User: What is the target?

Advisor: It is Immunity protein 50 from Flavobacteriales, possibly a single domain of it.

User: I have the target and an 85-residue minibinder. Where do they meet?

Target: MKMNLSELILERKISDIKIGDNLNHNIEIIKEEEGDIPCIAGFYIRDYFFEIIVAKGIVVGIQFDFQYETRELSFLKFGDVEIVLSENTSLKNFKNFLDKVDIEFETVESKLESTKVILKKSNSSFYFDDENFKLFKLRVF

Starting binder: MESAISKLTGLSDEEREEVADLFYNLVGRRLKSLKRRMKGKSAKEVRAIIKEIRRAAREAFKEVVKEFGLPEEVVIIVVFDEFDF

Folding the sequences together gives this model.
Amino acid sequence: MKMNLSELILERKISDIKIGDNLNHNIEIIKEEEGDIPCIAGFYIRDYFFEIIVAKGIVVGIQFDFQYETRELSFLKFGDVEIVLSENTSLKNFKNFLDKVDIEFETVESKLESTKVILKKSNSSFYFDDENFKLFKLRVF
Amino acid sequence: MESAISKLTGLSDEEREEVADLFYNLVGRRLKSLKRRMKGKSAKEVRAIIKEIRRAAREAFKEVVKEFGLPEEVVIIVVFDEFDF
């Protein structure tokens, strides 16, 4: 089954988890393994793994790592235009998609050898590896 | 107008850079090394290396919180925004 990530971008939420809300105790949270940063928790929607960033019981961010999900069934859809998002999605193709759907973005270099494409209105960041220019992470604050 | 991250953190671009620079000085080389080891690895191996990255970052995160005296959530947002783990 395909995973539509547009809700996360457009509404800063996925399923019953919304940025700015208290963490909903009705969601089965994957316990953090030893050595993880204490503010990250995982959860599944169907068989897609998401992570939430939690501070003082509040969801401050949601992220999706394309290196964990290799099925190429995740996508964005704005109007009638779609793009598959996966670890094979190139920086160039992603920027072309954003131009096609008329979404403003900013491109900046991160501290760990990646390029961020920032969707300014939704505070969403897409991370591309500087060596192969492929997508590996989406994070929304 | 103020950026979204500036609004979320209450920090200027310069203040956020100072936070990120301290974090980088503490652990940045180690994180780069771990990230490079992910090349050509399976999804399972990548997940294990990401956990190693997060383990290595944990003490640096605590030190940054302590050094700047900032709320934990502010440091989380800045560090996660500037770094890709």

Advisor: The site spans strands and their adjoining loops. The target offers hydrophobic side chains such as Ile37, Ile40, Ile53, Leu112 and Phe136, among charged ones such as Glu113, Lys137 and Arg139. The binder meets them with its helices and C-terminal tail. All structures and binding effects discussed here are computed, not measured.

User: Is A43I+R47Y+K51I+A57G deleterious to binding of the target?

Advisor: Yes, it is predicted to be deleterious. In the binder's third helix, Ile43 gains contact with target Tyr68, while residue 47 shifts from Tyr68 to target Phe49. Ile51 gives up the lysine's salt bridge to target Glu33, and Gly57 only grazes the target. The lost charge pair or a helix loosened by glycine could be responsible, but the mutations cannot be separated. The starting design remains the running best.

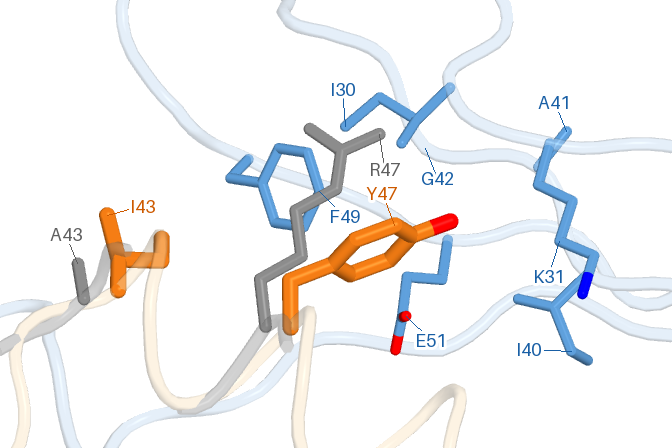
R47Y and A43I near target Phe49 and Glu51, with the old binder laid onto the new pose, old side chains gray, new ones orange and target residues blue. Throughout, dashed lines are the polar contacts of just the one model drawn; the text counts only contacts that most of the models share.

User: Thinking about E82D for the binder. Worth it?

Advisor: Not for binding; no change is expected. At the end of the binder's fourth helix, either residue makes a backbone-to-backbone hydrogen bond with target Lys111. That bond does not involve the side chain, which probably explains why a shorter acid is tolerated. Glu82 stays.

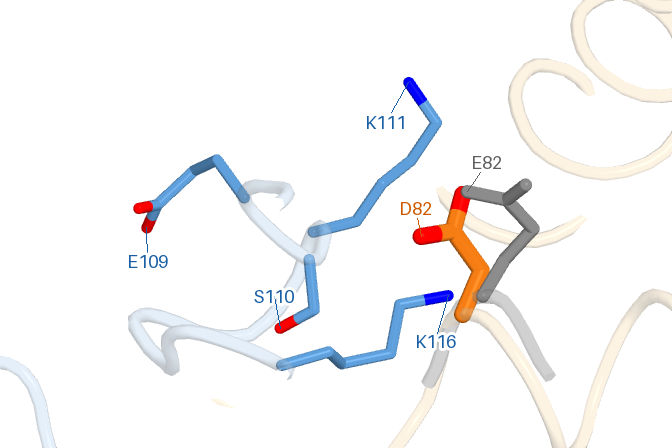
E82D beside target Ser110, Lys111 and Lys116.

User: I76Q+D81L+D84I+F85Q: keep or toss, binding-wise?

Advisor: Toss; predicted binding worsens sharply, and the variant has no reliable placement on the target. Originally, binder Ile76 rests on target Cys39, Asp81 forms a salt bridge with target Lys116, Asp84 hydrogen-bonds to target Ser114, and Phe85 lies against target Ile37. These mutations reverse the polarity at each position, plausibly mismatching the binder's C-terminal end with its surroundings, though none can be singled out.

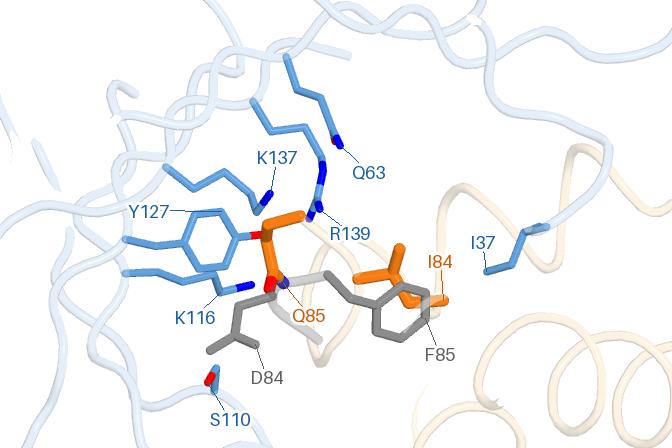
D84I and F85Q laid onto the earlier design's pose, near target Ile37, Tyr127 and Arg139.

User: Is the R47L+I77L+F80Q+D81E variant a stronger binder than the running best?

Advisor: No, it is predicted to be weaker, so it is dropped. Binder Leu47 still touches target Tyr68, and residue 77 moves from target Phe141 to Ala55. Binder Phe80 sits among target Ile37, Ile40, Ile53 and Arg139; glutamine hydrogen-bonds to Arg139 but retains only Ile53 of the isoleucines. Binder Glu81 loses the aspartate's salt bridge to target Lys116. A polar group in a greasy pocket is a reasonable suspect, as is the missing salt bridge.

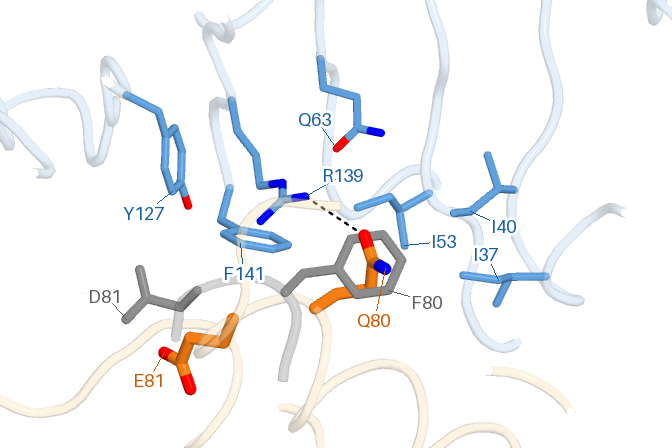
F80Q and D81E with target Ile40, Ile53, Tyr127 and Arg139.

User: Rate I50R as positive, negative, or null for affinity.

Advisor: Null, most likely, according to the prediction. In the binder's third helix, Ile50 leans on target Tyr68. Arginine trades that for a salt bridge with target Asp65 and a hydrogen bond to Gln67, but it also approaches the positive charge of target Lys137. The gains and costs may cancel, and Ile50 stays.

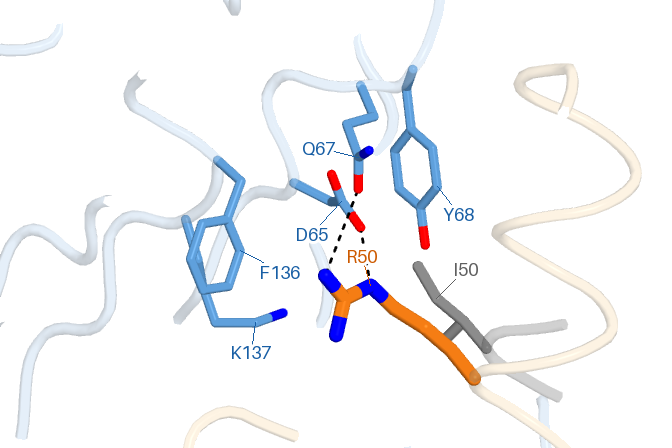
I50R among target Asp65, Gln67, Tyr68 and Lys137.

User: What's the binding verdict on F85Y?

Advisor: Unfavorable: weaker binding is predicted. The binder's last residue, Phe85, contacts target Ile37 and hydrogen-bonds through its backbone to target Arg139. Tyrosine loses both and lies against target Leu112 instead. The added hydroxyl may suit the original hydrophobic spot poorly, displacing the end of the tail. Phe85 stays.

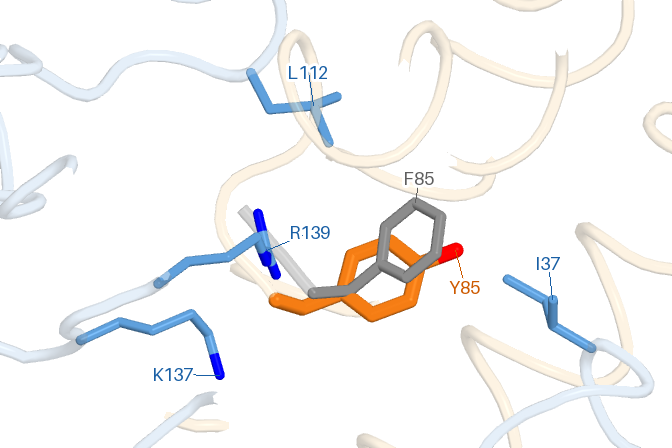
F85Y with target Ile37, Leu112 and Arg139.

User: Is D21E+L31P+R47E+F83L deleterious to binding of the target?

Advisor: Yes, severely so in the prediction, which finds no dependable pose. In the running best, binder Asp21 pairs with target Lys111, Leu31 touches target Leu112, Arg47 rests on target Tyr68, and Phe83 covers target Lys111 and Leu112. Proline lacks the backbone hydrogen that a helix needs, so L31P could disrupt the second helix, but the other mutations may contribute. None is carried forward.

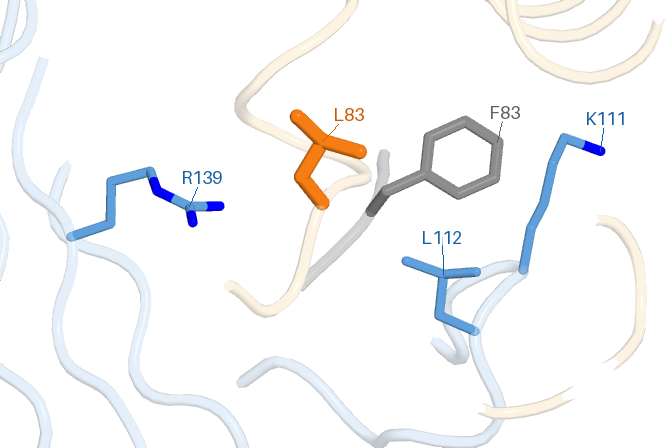
F83L beside target Lys111, Leu112 and Arg139.

User: Thinking about L8R for the binder. Worth it?

Advisor: Not for binding, which is expected to stay about the same. Leu8, in the binder's first helix, touches target Phe141. Arginine preserves that contact and adds hydrogen bonds to the backbone of target Val60 and Phe141, but comes near target Arg12. Repulsion there may offset the new bonds, and Leu8 remains.

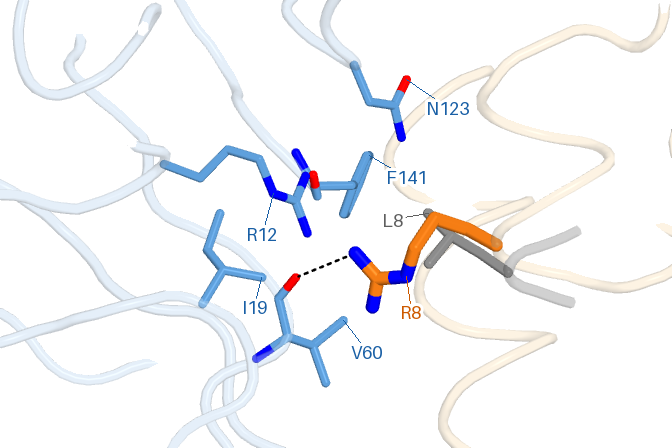
L8R near target Arg12, Val60 and Phe141.

User: F80L: keep or toss, binding-wise?

Advisor: Keep; predicted binding improves, making this the running best. In the binder's fourth helix, leucine retains the phenylalanine's packing on target Ile40, Ile53 and Arg139, plus the backbone hydrogen bond to Arg139. It gives up contact with target Ile37 and Tyr127, while binder Ile76 now reaches Ile37. The pocket may fit a smaller hydrophobic side chain more comfortably. That is consistent with the poorer result for the variant containing polar Gln80, although that one has other mutations.

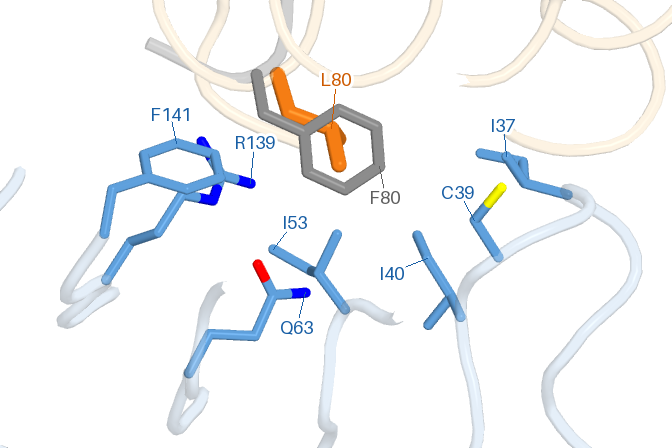
F80L among target Ile37, Ile40, Ile53 and Arg139.

User: Is the D84P variant a stronger binder than the running best?

Advisor: No, the two are predicted to be equivalent. In the binder's tail, Asp84 lies against target Leu112, Tyr127 and Phe136 and hydrogen-bonds to target Ser114. Proline loses that bond, holds the hydrophobic contacts and also touches target Lys137. Neither the charge nor the bond appears essential. The running best is unchanged.

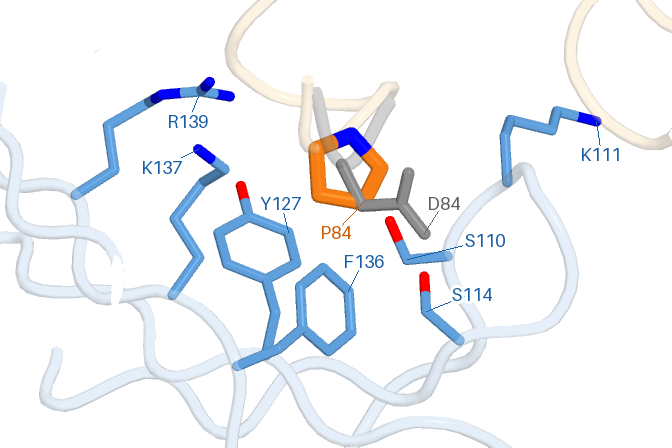
D84P with target Ser114, Tyr127, Phe136 and Lys137.

User: Rate D84T as positive, negative, or null for affinity.

Advisor: Negative, most likely, in the computed complex. Binder Thr84 still touches target Tyr127 and Phe136 but loses the aspartate's contacts with target Leu112 and Ser114. Since proline does without the Ser114 bond, shape is a likelier cause: threonine branches right next to the backbone, which may be awkward here. Asp84 stays.

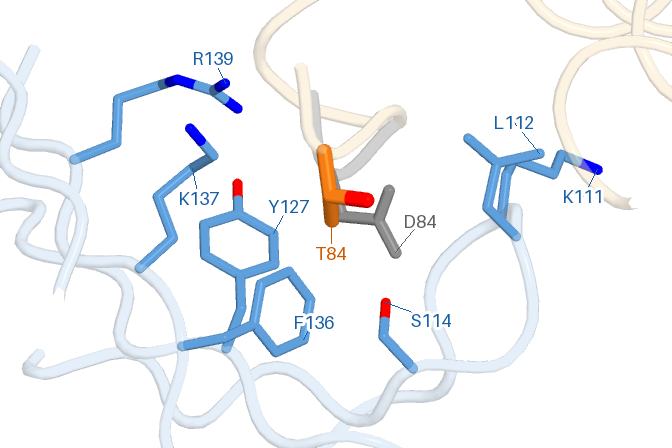
D84T near target Leu112, Ser114, Tyr127 and Phe136.

User: What's the binding verdict on K32L+A43K+P71E+D84P?

Advisor: Favorable: stronger binding is predicted, and this variant becomes the running best. In the binder's second helix, Leu32 adds target Leu112 to the lysine's contact with Glu113. Binder residue 43 leaves target Tyr68, with the new lysine forming a salt bridge to target Glu87 and a hydrogen bond to the backbone of Glu69. In a binder loop, Glu71 pairs with target Lys56, where proline makes no lasting contact. Binder Pro84 again rests on target Leu112, Tyr127 and Phe136.

D84P alone is neutral, so the gain probably involves the added packing or charge pairs, though no single mutation can take the credit.

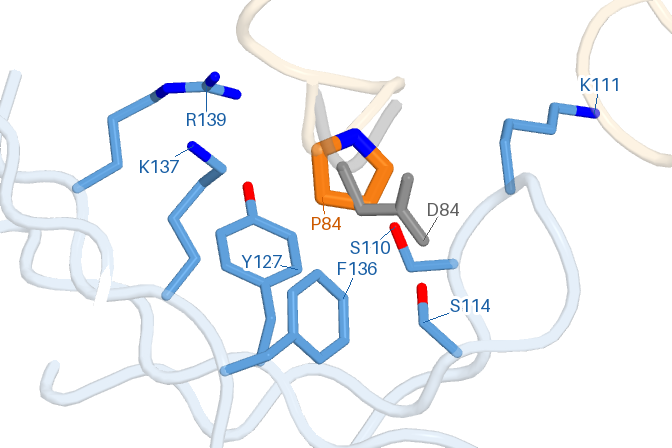
D84P, as part of the combined variant, beside target Ser114, Tyr127 and Phe136.

User: Is P84I deleterious to binding of the target?

Advisor: Yes, a large loss is predicted. Binder Ile84 keeps the proline's contacts with target Leu112 and Phe136 but loses Tyr127, and neighboring binder Phe83 loses its backbone hydrogen bond to target Arg139. Like threonine, isoleucine branches close to the backbone, so it may push the tail out of position. Hydrophobicity alone seems insufficient, and Pro84 stays.

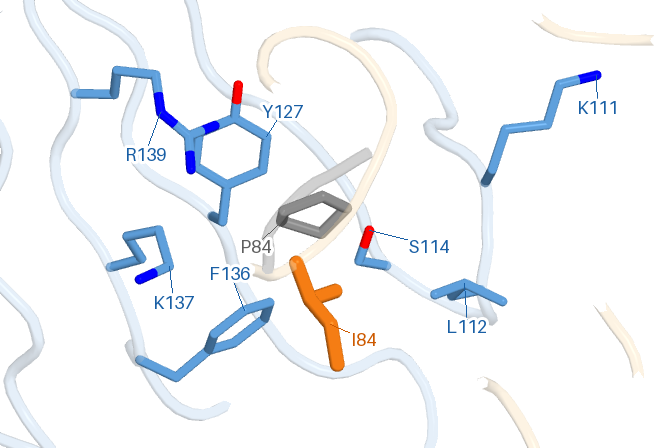
P84I with target Leu112, Tyr127, Phe136 and Arg139.

User: Thinking about M1T for the binder. Worth it?

Advisor: Probably not; binding is predicted to fall steeply, with no trustworthy pose remaining. Met1, at the binder's N-terminus, only brushes target Lys120, so the contacts do not explain this result. Met1 is retained.

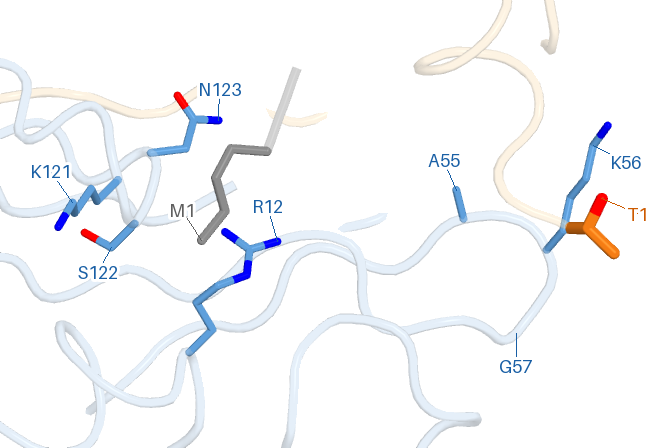
M1T laid onto the earlier design's pose, near target Lys56, Lys121 and Asn123.

User: F85M: keep or toss, binding-wise?

Advisor: Either; predicted binding is essentially unaffected, so Phe85 stays. Methionine at the binder's tip preserves the contact with target Ile37 and the backbone hydrogen bond to target Arg139, and adds a backbone bond to target Lys137. Taken with the tyrosine result, this suggests the position prefers a nonpolar side chain but does not need a ring.

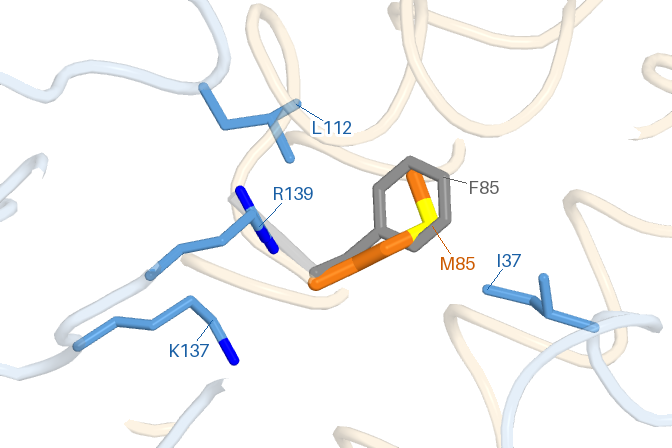
F85M beside target Ile37, Lys137 and Arg139.

User: Is the K51V+R55K+F83Y+P84A variant a stronger binder than the running best?

Advisor: No, it is modelled as equivalent and is not adopted. Binder Lys51 by now only skims target Glu33 and Asp36, and valine touches target Glu34 instead. Binder Lys55 makes lighter contact with target Gly35 than arginine does. Binder Tyr83 preserves the phenylalanine's contacts with target Lys111, Leu112 and Arg139. Binder Ala84 exchanges target Leu112 for Lys137 while holding Tyr127 and Phe136. Alanine's apparent tolerance fits the idea that branching is the problem at 84, though the mutations could mask one another.

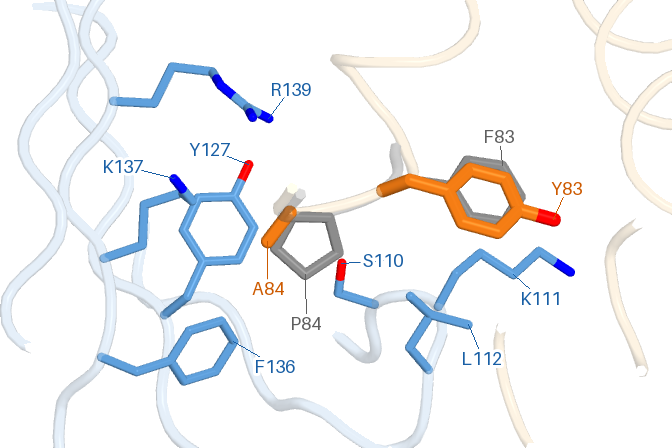
P84A and F83Y with target Lys111, Leu112, Tyr127 and Phe136.

User: Rate R58L as positive, negative, or null for affinity.

Advisor: Null, most likely, as computed. Arg58, in the binder's third helix, lies along target Gly35 and Pro38 without forming a salt bridge. Leucine touches Gly35 and Ile37 of the same target loop, apparently exchanging one modest contact for another. Arg58 stays.

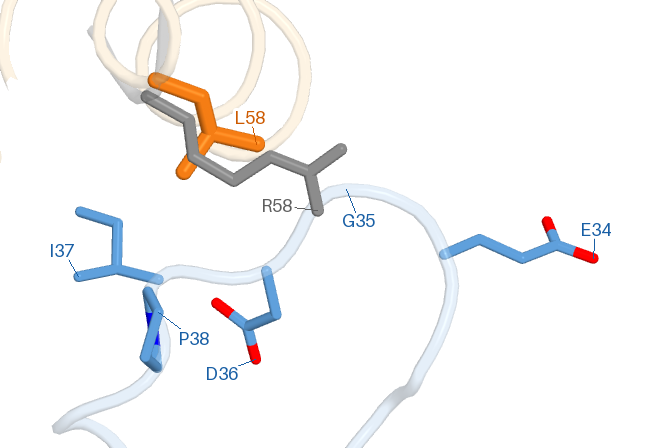
R58L along target Gly35, Ile37 and Pro38.

User: What's the binding verdict on L32P?

Advisor: Unfavorable: much weaker binding is predicted. Binder Leu32 packs against target Leu112 and Glu113, whereas proline scarcely reaches Leu112. Nearby, binder Lys35 loses its hydrogen bond to the backbone of target Glu113. Both lysine and leucine suit a helix, so proline probably distorts the second helix as well as removing contact. Leu32 stays.

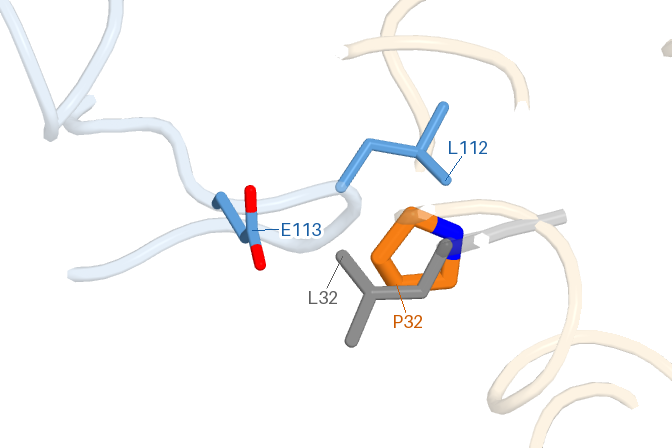
L32P beside target Leu112 and Glu113.

User: Which design is best overall?

Advisor: The one carrying K32L+A43K+P71E+F80L+D84P. It is predicted to bind far better than the starting design, with a confidently modelled interface.

Final binder: MESAISKLTGLSDEEREEVADLFYNLVGRRLLSLKRRMKGKSKKEVRAIIKEIRRAAREAFKEVVKEFGLEEEVVIIVVLDEFPF

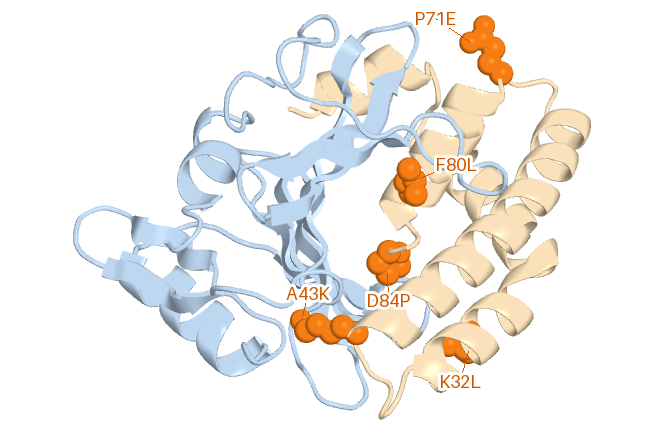
The whole final complex, with the target pale blue, the binder pale orange and side chains that differ from the start as orange spheres.

User: What does this target want from a binder?

Advisor: The predictions favor a well-fitted fourth helix and tail. At binder position 80, leucine does better than phenylalanine against target Ile40 and Ile53. Position 83 carries an aromatic ring against target Lys111 and Leu112. Position 84, facing target Tyr127 and Phe136, accepts proline, aspartate and probably alanine, while 85 suits phenylalanine or methionine against target Ile37. The backbone at 80, 83 and 85 hydrogen-bonds to target Arg139.

Around this core, the predictions favor binder Leu32 against target Leu112, Lys43 opposite target Glu87 and Glu71 opposite target Lys56, with support only as a group. They argue against threonine or isoleucine at 84, tyrosine at 85, proline within the second helix and, for unclear reasons, threonine at position 1. New polar contacts at 8 and 50 bring no predicted gain, perhaps because each also puts arginine beside a positive charge on the target.